A phenylalanine sits in one of this target's loops, followed directly by a tryptophan and a histidine, making an unusually aromatic stretch. The target is a Thoeris anti-defense Tad2 family protein from Bacilli, or possibly one domain of it.

Target sequence: MTFGKAFELIKGDGTLKMRLPFWHKNTYVNFAVDYFTSAYLVVHSDKGIVPWTPTYPEMFSDEWEVSQMEKD

The starting design was a 91-residue helical minibinder: MSERIRRLLRDFYDFLYDNYPDFRKELEKTMREVKKIEDSHVAVDKLLQAAMAYAFNSGDKKKIKKINDKALDARIEFAEILKEEDDFLLN

Folding the sequences together gives this model.
Amino acid sequence: MTFGKAFELIKGDGTLKMRLPFWHKNTYVNFAVDYFTSAYLVVHSDKGIVPWTPTYPEMFSDEWEVSQMEKD
Amino acid sequence: MSERIRRLLRDFYDFLYDNYPDFRKELEKTMREVKKIEDSHVAVDKLLQAAMAYAFNSGDKKKIKKINDKALDARIEFAEILKEEDDFLLN
């Protein structure tokens, strides 16, 4: 699916994550909201959990996948 | 921009330079511009954008995967450096 579709899904449901198929299997992006109503994306990986922004090739990709976040 | 961020940029540049000979001329041009940038977000973003554009324009899934994996490593390291630098501002 497109980036825009995936983004709307994860924004509307905090249990969802998005990722590209070629990412390492444990790497995904989900939605977060900071204290002052700012929304942002966070990438989770084996190396850490950090704020994330797409590059243009990622933003224009139509290979995004949305799934339920797994139990820890 | 801190020395840790300059090291991160150099390490990502070296990976690209060593592995993709056909990217070297554009990469050298990009890095000359990146070195002039004071804002670390702008500098890192510029190098990441160039690398990802090269990868996606190739149409090579293996190249896209390899460059994307290294780009994610760079994003994670960059955010870790910023978090440590911001801790003295927030704490």
């Amino acid at each position: 699916m497109t980036f825009g579709k995936a983004f709307e899904l994860i924004k509307g449901d905090g249990t969802l994550k998005m990722r590209l198929p070629f990412w390492h299997k444990n790497t995904y992006v989900n939605f977060a909201v900071d204290y002052f109503t700012s929304a942002y994306l966070v990438v989770h990986s084996d190396k850490g959990i950090v704020p994330w922004t797409p590059t243009y090739p990622e933003m224009f990709s139509d290979e995004w996948e949305v799934s339920q976040m797994e139990k820890d | 921009m801190s020395e840790r961020i300059r090291r991160l940029l150099r390490d990502f540049y070296d990976f690209l330079y060593d592995n993709y000979p056909d990217f070297r001329k554009e990469l050298e041009k990009t890095m000359r511009e990146v070195k002039k940038i004071e804002d670390s977000h702008v500098a890192v973003d510029k190098l990441l954008q160039a690398a990802m554009a090269y990868a996606f324009n190739s149409g090579d899934k293996k190249k896209i995967k390899k460059i994307n994996d290294k780009a994610l490593d760079a994003r994670i390291e960059f955010a870790e450096i910023l978090k440590e630098e911001d801790d003295f501002l927030l704490n």

Nothing was measured in a lab, and every structure and outcome here was computed.

## Trial 1: F56→V

F56→V was predicted to be unfavorable for binding. It replaced an aromatic ring on the binder's helix 3 with a small branched side chain. Neither design could be placed confidently on the target, so no contacts explained the drop. The starting design remained the current lead.

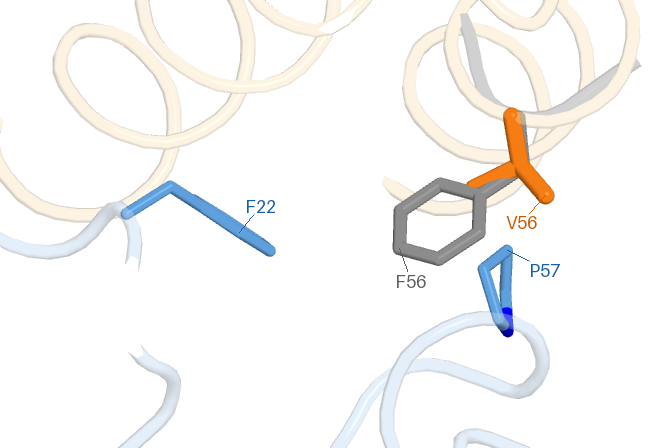
F56→V near target F22 and P57, with the old side chain gray, the new one orange and target residues blue. Each close-up shows one of several predicted models, with close polar atoms joined by dashes; the text counts only contacts that most of the models share.

## Trial 2: D73→E/R75→E

The model suggested that D73→E/R75→E may well bind less tightly than the current lead. The pair lengthened one acidic side chain on helix 4 and reversed a nearby positive charge. Again there was no reliable pose to interpret, and it was dropped.

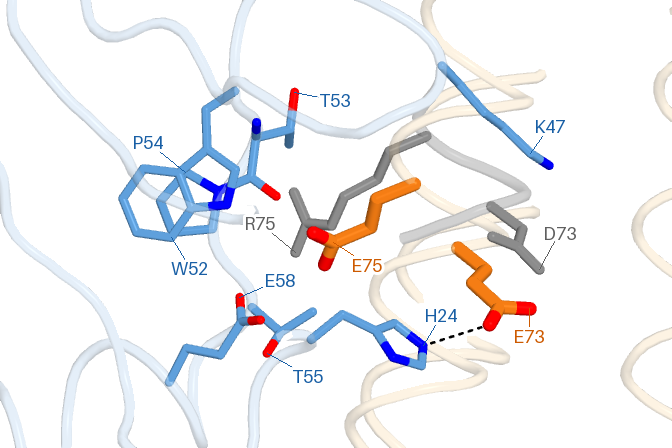
D73→E/R75→E, with target residues including K47, W52 and T53.

## Trial 3: Q49→R/F56→Q

With Q49→R/F56→Q in place, predicted binding fell. Helix 3 gained a positive charge and lost a ring, but the binder's placement stayed uncertain and the cause unclear. Neither substitution was kept.

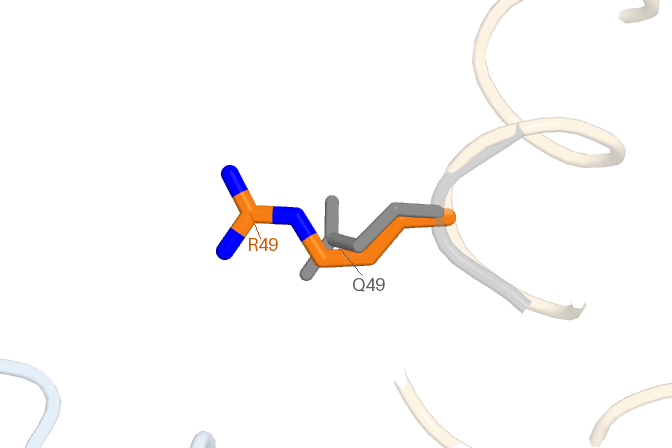
Q49→R with the old binder laid onto the new pose, and no target residue close enough to draw.

## Trial 4: K65→Q/F88→E

The K65→Q/F88→E variant was expected to bind better, and it became the current lead. A confident pose now emerged, in which the binder's Q65, on helix 4, rested against target F22, while its E88 made no lasting contact. A neutral amide may suit that aromatic loop better than a charged lysine, though the two substitutions could not be credited separately.

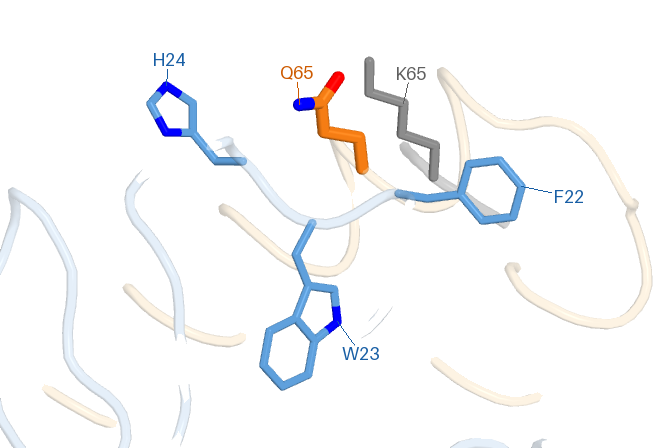
K65→Q beside target F22, W23 and H24.

## Trial 5: F56→R/L72→M

F56→R/L72→M lowered the computed affinity and was discarded. In the current lead, the binder's F56 lay against target L20, P57 and E58, and its L72, on helix 4, met V43 on a target strand. The variant had no dependable pose. Arginine might pair with a glutamate, but probably replaced the ring poorly against leucine and proline. The more flexible methionine could also have contributed.

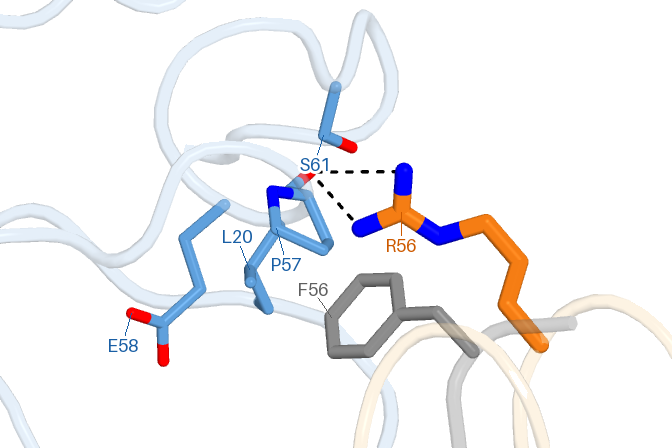
F56→R among target L20, P57, E58 and S61.

## Trial 6: A79→L

According to the prediction, A79→L made the binder worse at holding the target, so alanine stayed. This helix 4 residue had only grazed target V50, and with leucine the pose became uncertain. A light contact can look like a gap to fill, but there may have been room for little more than a methyl group.

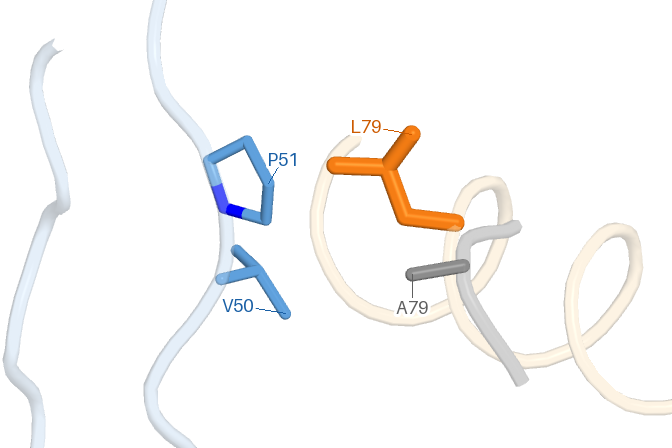
A79→L next to target V50 and P51.

## Trial 7: A53→M/L72→Y

A53→M/L72→Y was computed to be unfavorable and was not kept. The binder's A53, on helix 3, had brushed target P57, while its L72 sat against target V43. With both enlarged, the model could no longer place the binder confidently. Crowding at either position was a plausible cause.

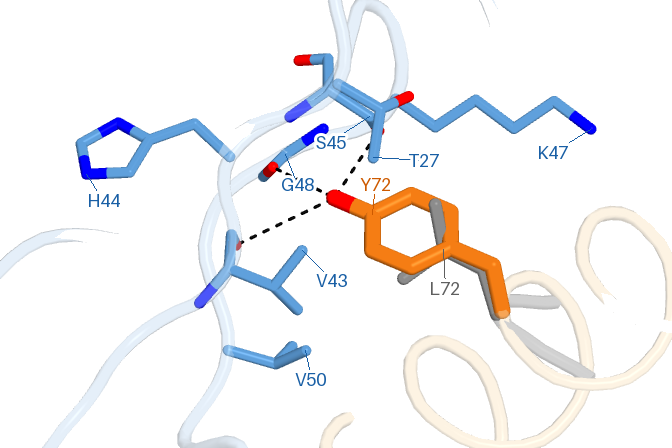
L72→Y, with target residues including V43, S45 and V50.

## Trial 8: L72→F/I76→F

The L72→F/I76→F variant may well bind less tightly, by the model's estimate, and the current lead stood. The binder's L72 and I76, a helical turn apart, had covered target V43, K47 and V50. Two rigid rings yielded no trustworthy pose, perhaps because this patch is better matched by compact aliphatic side chains.

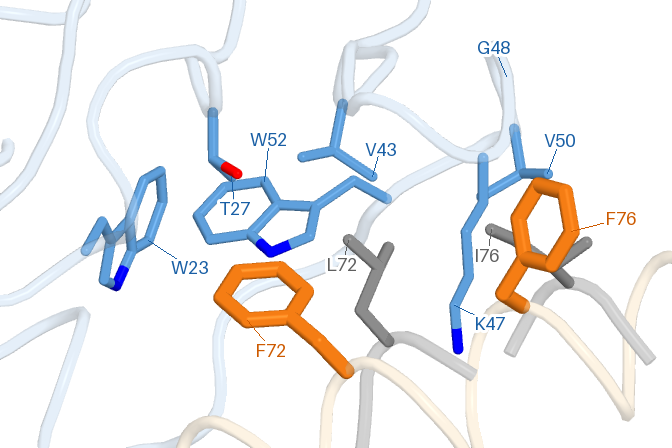
L72→F/I76→F, with target residues including V43, K47 and V50.

## Trial 9: K61→R

With K61→R in place, predicted binding stayed about level. The lysine, on the binder's helix 4, had leaned on target F22. Arginine kept the charge but only skimmed that ring, while binder D69 gained contact with target H24. Those shifts may have offset each other, and lysine was retained.

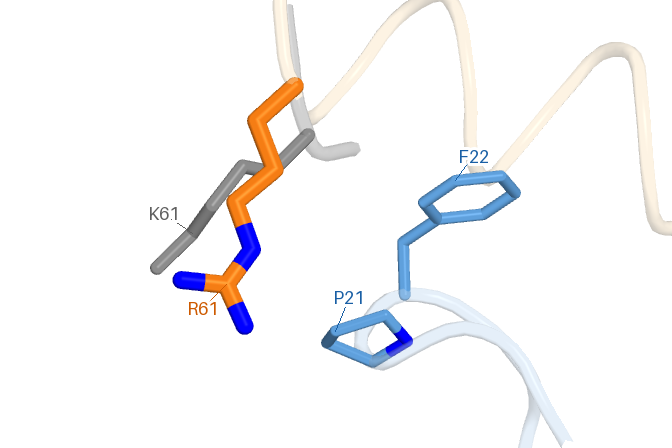
K61→R beside target P21 and F22.

## Trial 10: D73→Q/R75→Q

The D73→Q/R75→Q variant was predicted to bind far worse and was set aside. The binder's D73 had formed a salt bridge with target K47. Its R75 had lain against target W52 and hydrogen-bonded to the backbone of target T53. Glutamine can neither form a salt bridge nor offer a tryptophan the flat, positive group that arginine does. Either loss could explain why the pose became unreliable.

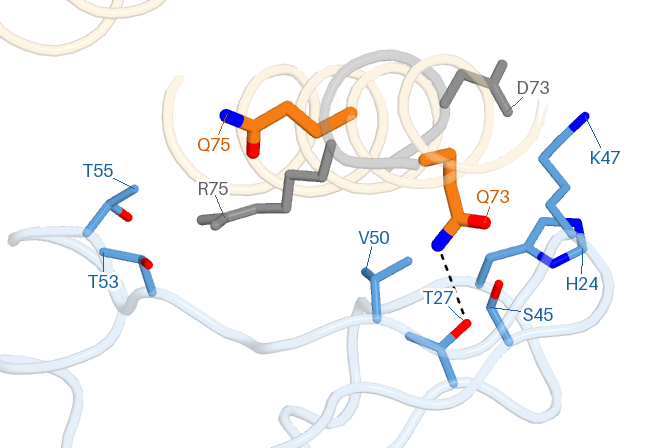
D73→Q/R75→Q, with target residues including K47, V50 and T53.

## Trial 11: Q49→F

Q49→F cut the computed affinity sharply and was not carried forward. The binder's glutamine, on helix 3, had nestled against target T55 and Y56 and hydrogen-bonded to the latter's backbone. Phenylalanine gave no clear placement, probably because it added bulk and had no side-chain group to make that bond.

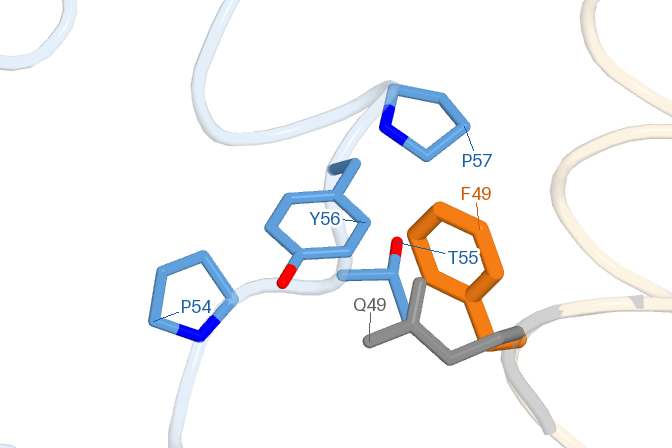
Q49→F laid onto the earlier design's pose, near target P54, T55, Y56 and P57.

## Trial 12: L48→F

According to the prediction, L48→F made the binder much worse at holding the target, and leucine stayed. This helix 3 residue had made only glancing contact with target T55, yet the variant lost its confident pose. So slight a contact did not explain the drop. The ring may have disturbed the binder's own packing.

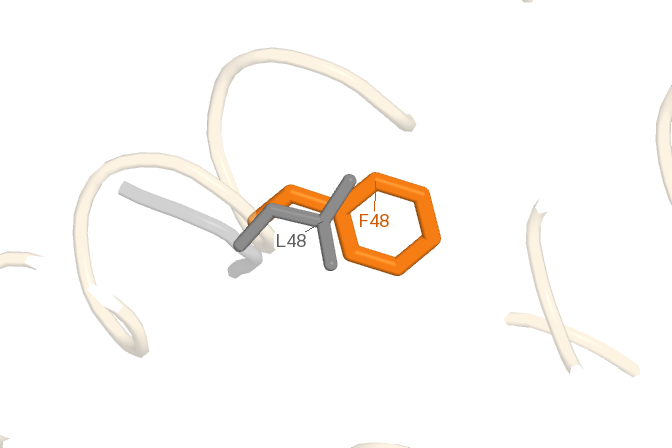
L48→F, with no target residue close enough to draw.

## Trial 13: I64→M

I64→M was predicted to be strongly favorable, and the variant became the current lead. Both side chains, on the binder's helix 4, pressed against target F22, and with methionine there, the neighboring Q65 also reached target H24. Methionine is unbranched and flexible, and its sulfur interacts well with aromatic rings, so it may have let the helix settle more snugly against the loop.

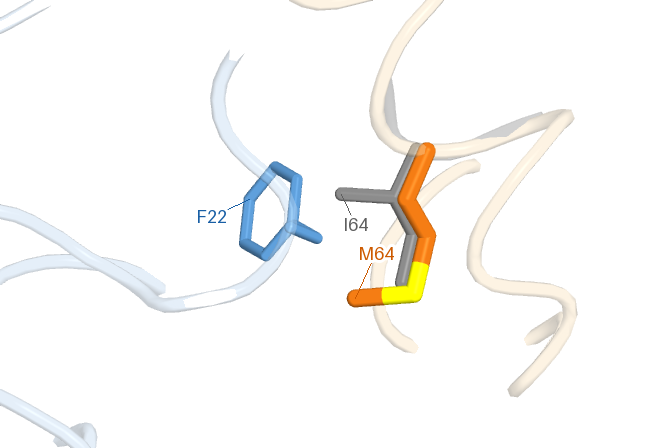
I64→M beside target F22.

## Trial 14: F56→Y/R75→M

The modelled F56→Y/R75→M variant may well bind far less tightly than the current lead, and it was dropped. The binder's F56 had been in contact with target F22, P57 and E58, and its R75 with target W52 and the T53 backbone. No convincing pose remained. Methionine lacks arginine's charge and hydrogen-bond donors, while tyrosine's hydroxyl may have been hard to accommodate. Either could have been responsible.

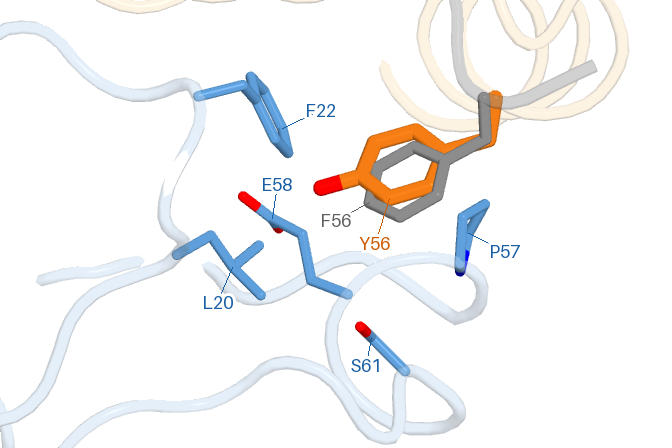
F56→Y among target L20, F22, P57, E58 and S61.

## Trial 15: Q49→N/L72→V

With Q49→N/L72→V in place, predicted binding rose, and this became the current lead. The binder's N49 no longer packed against target Y56, but kept the hydrogen bond to its backbone and the contact with target T55. Binder V72 still met target V43. Elsewhere, binder F56 reached target S61, and binder N68 gained a hydrogen bond to target W23. Shorter side chains of the same chemistry may have let the helices sit closer, though neither was tested alone.

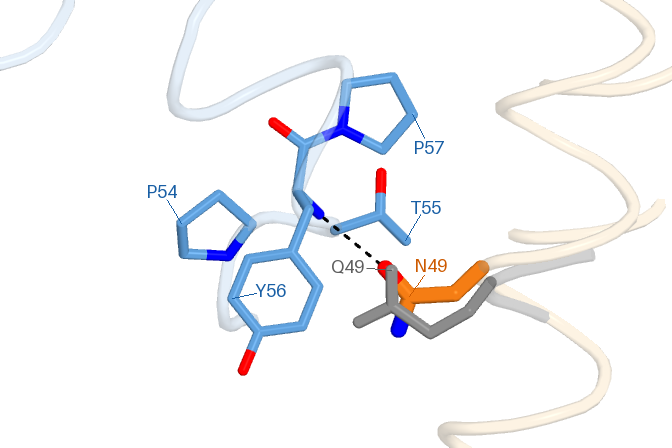
Q49→N near target P54, T55, Y56 and P57.

## Trial 16: M64→I/Q65→K

The M64→I/Q65→K variant, which restored two starting residues, was expected to bind far worse and was discarded. The binder's M64 had lain against target F22, while its Q65 hydrogen-bonded to the F22 backbone and touched target W23 and H24. The reversal left the pose in doubt. That agreed with the earlier predicted gain from methionine, but did not reveal glutamine's separate share.

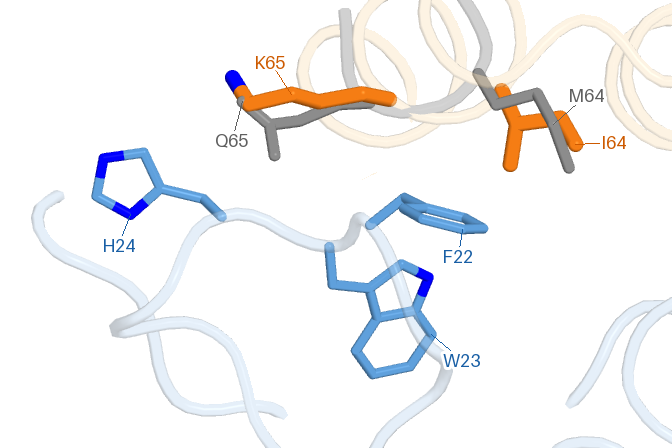
M64→I/Q65→K beside target F22, W23 and H24.

## Trial 17: A53→S/K61→R

A53→S/K61→R left the computed affinity about steady and was not adopted. Serine at binder position 53 grazed target P57, just as alanine had. The binder's K61 by now formed a salt bridge with target E63, and arginine preserved it. Keeping the small size at one position and the charge at the other appeared to be enough.

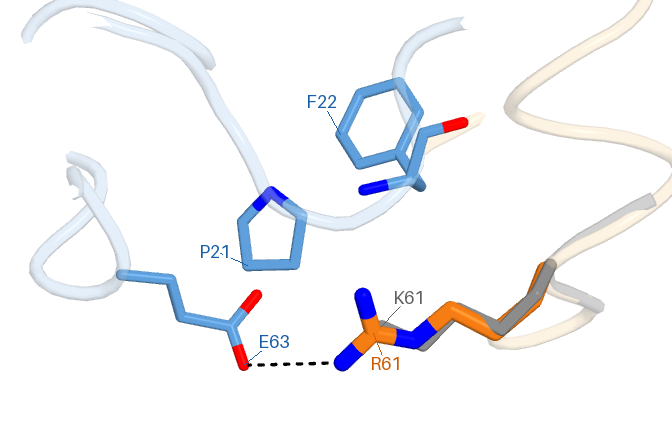
K61→R near target P21, F22 and E63.

## What the target wants

The best design came from trial 15 and carried Q49→N/I64→M/K65→Q/L72→V/F88→E. It had a confidently modelled interface and was predicted to bind far better than the start.

Final sequence: MSERIRRLLRDFYDFLYDNYPDFRKELEKTMREVKKIEDSHVAVDKLLNAAMAYAFNSGDKKKMQKINDKAVDARIEFAEILKEEDDELLN

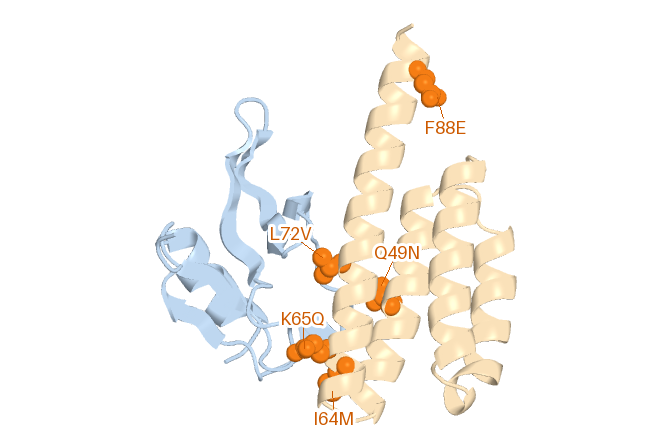
The final complex, with the target pale blue, the binder pale orange and side chains that differ from the start as orange spheres.

The predictions favored a close fit around the target's aromatic loop. Binder M52, F56, M64 and N68 gathered around target F22, with methionine at 64 the clearest single gain. The amides of binder Q65 and N68 supplied hydrogen bonds to the target's F22 backbone and W23. Every variant that replaced binder F56 fared worse, although mostly alongside other substitutions.

Along helix 4, the predictions favored compact nonpolar side chains, with binder V72, I76 and A79 facing target V43 and V50. They also favored keeping the polar anchors: an acid at binder 73 for target K47, arginine at 75 for target W52 and T53, and a short amide at 49 for the target's Y56 backbone. Lysine or arginine served at binder 61, opposite target E63, and alanine or serine at binder 53.

The main thing to avoid was added bulk. Larger residues at binder 48, 49 and 79 each lowered predicted binding on their own, as did pairs that enlarged 53, 72 or 76. Variants that removed the binder's R75 also consistently fared worse, though it was never changed alone.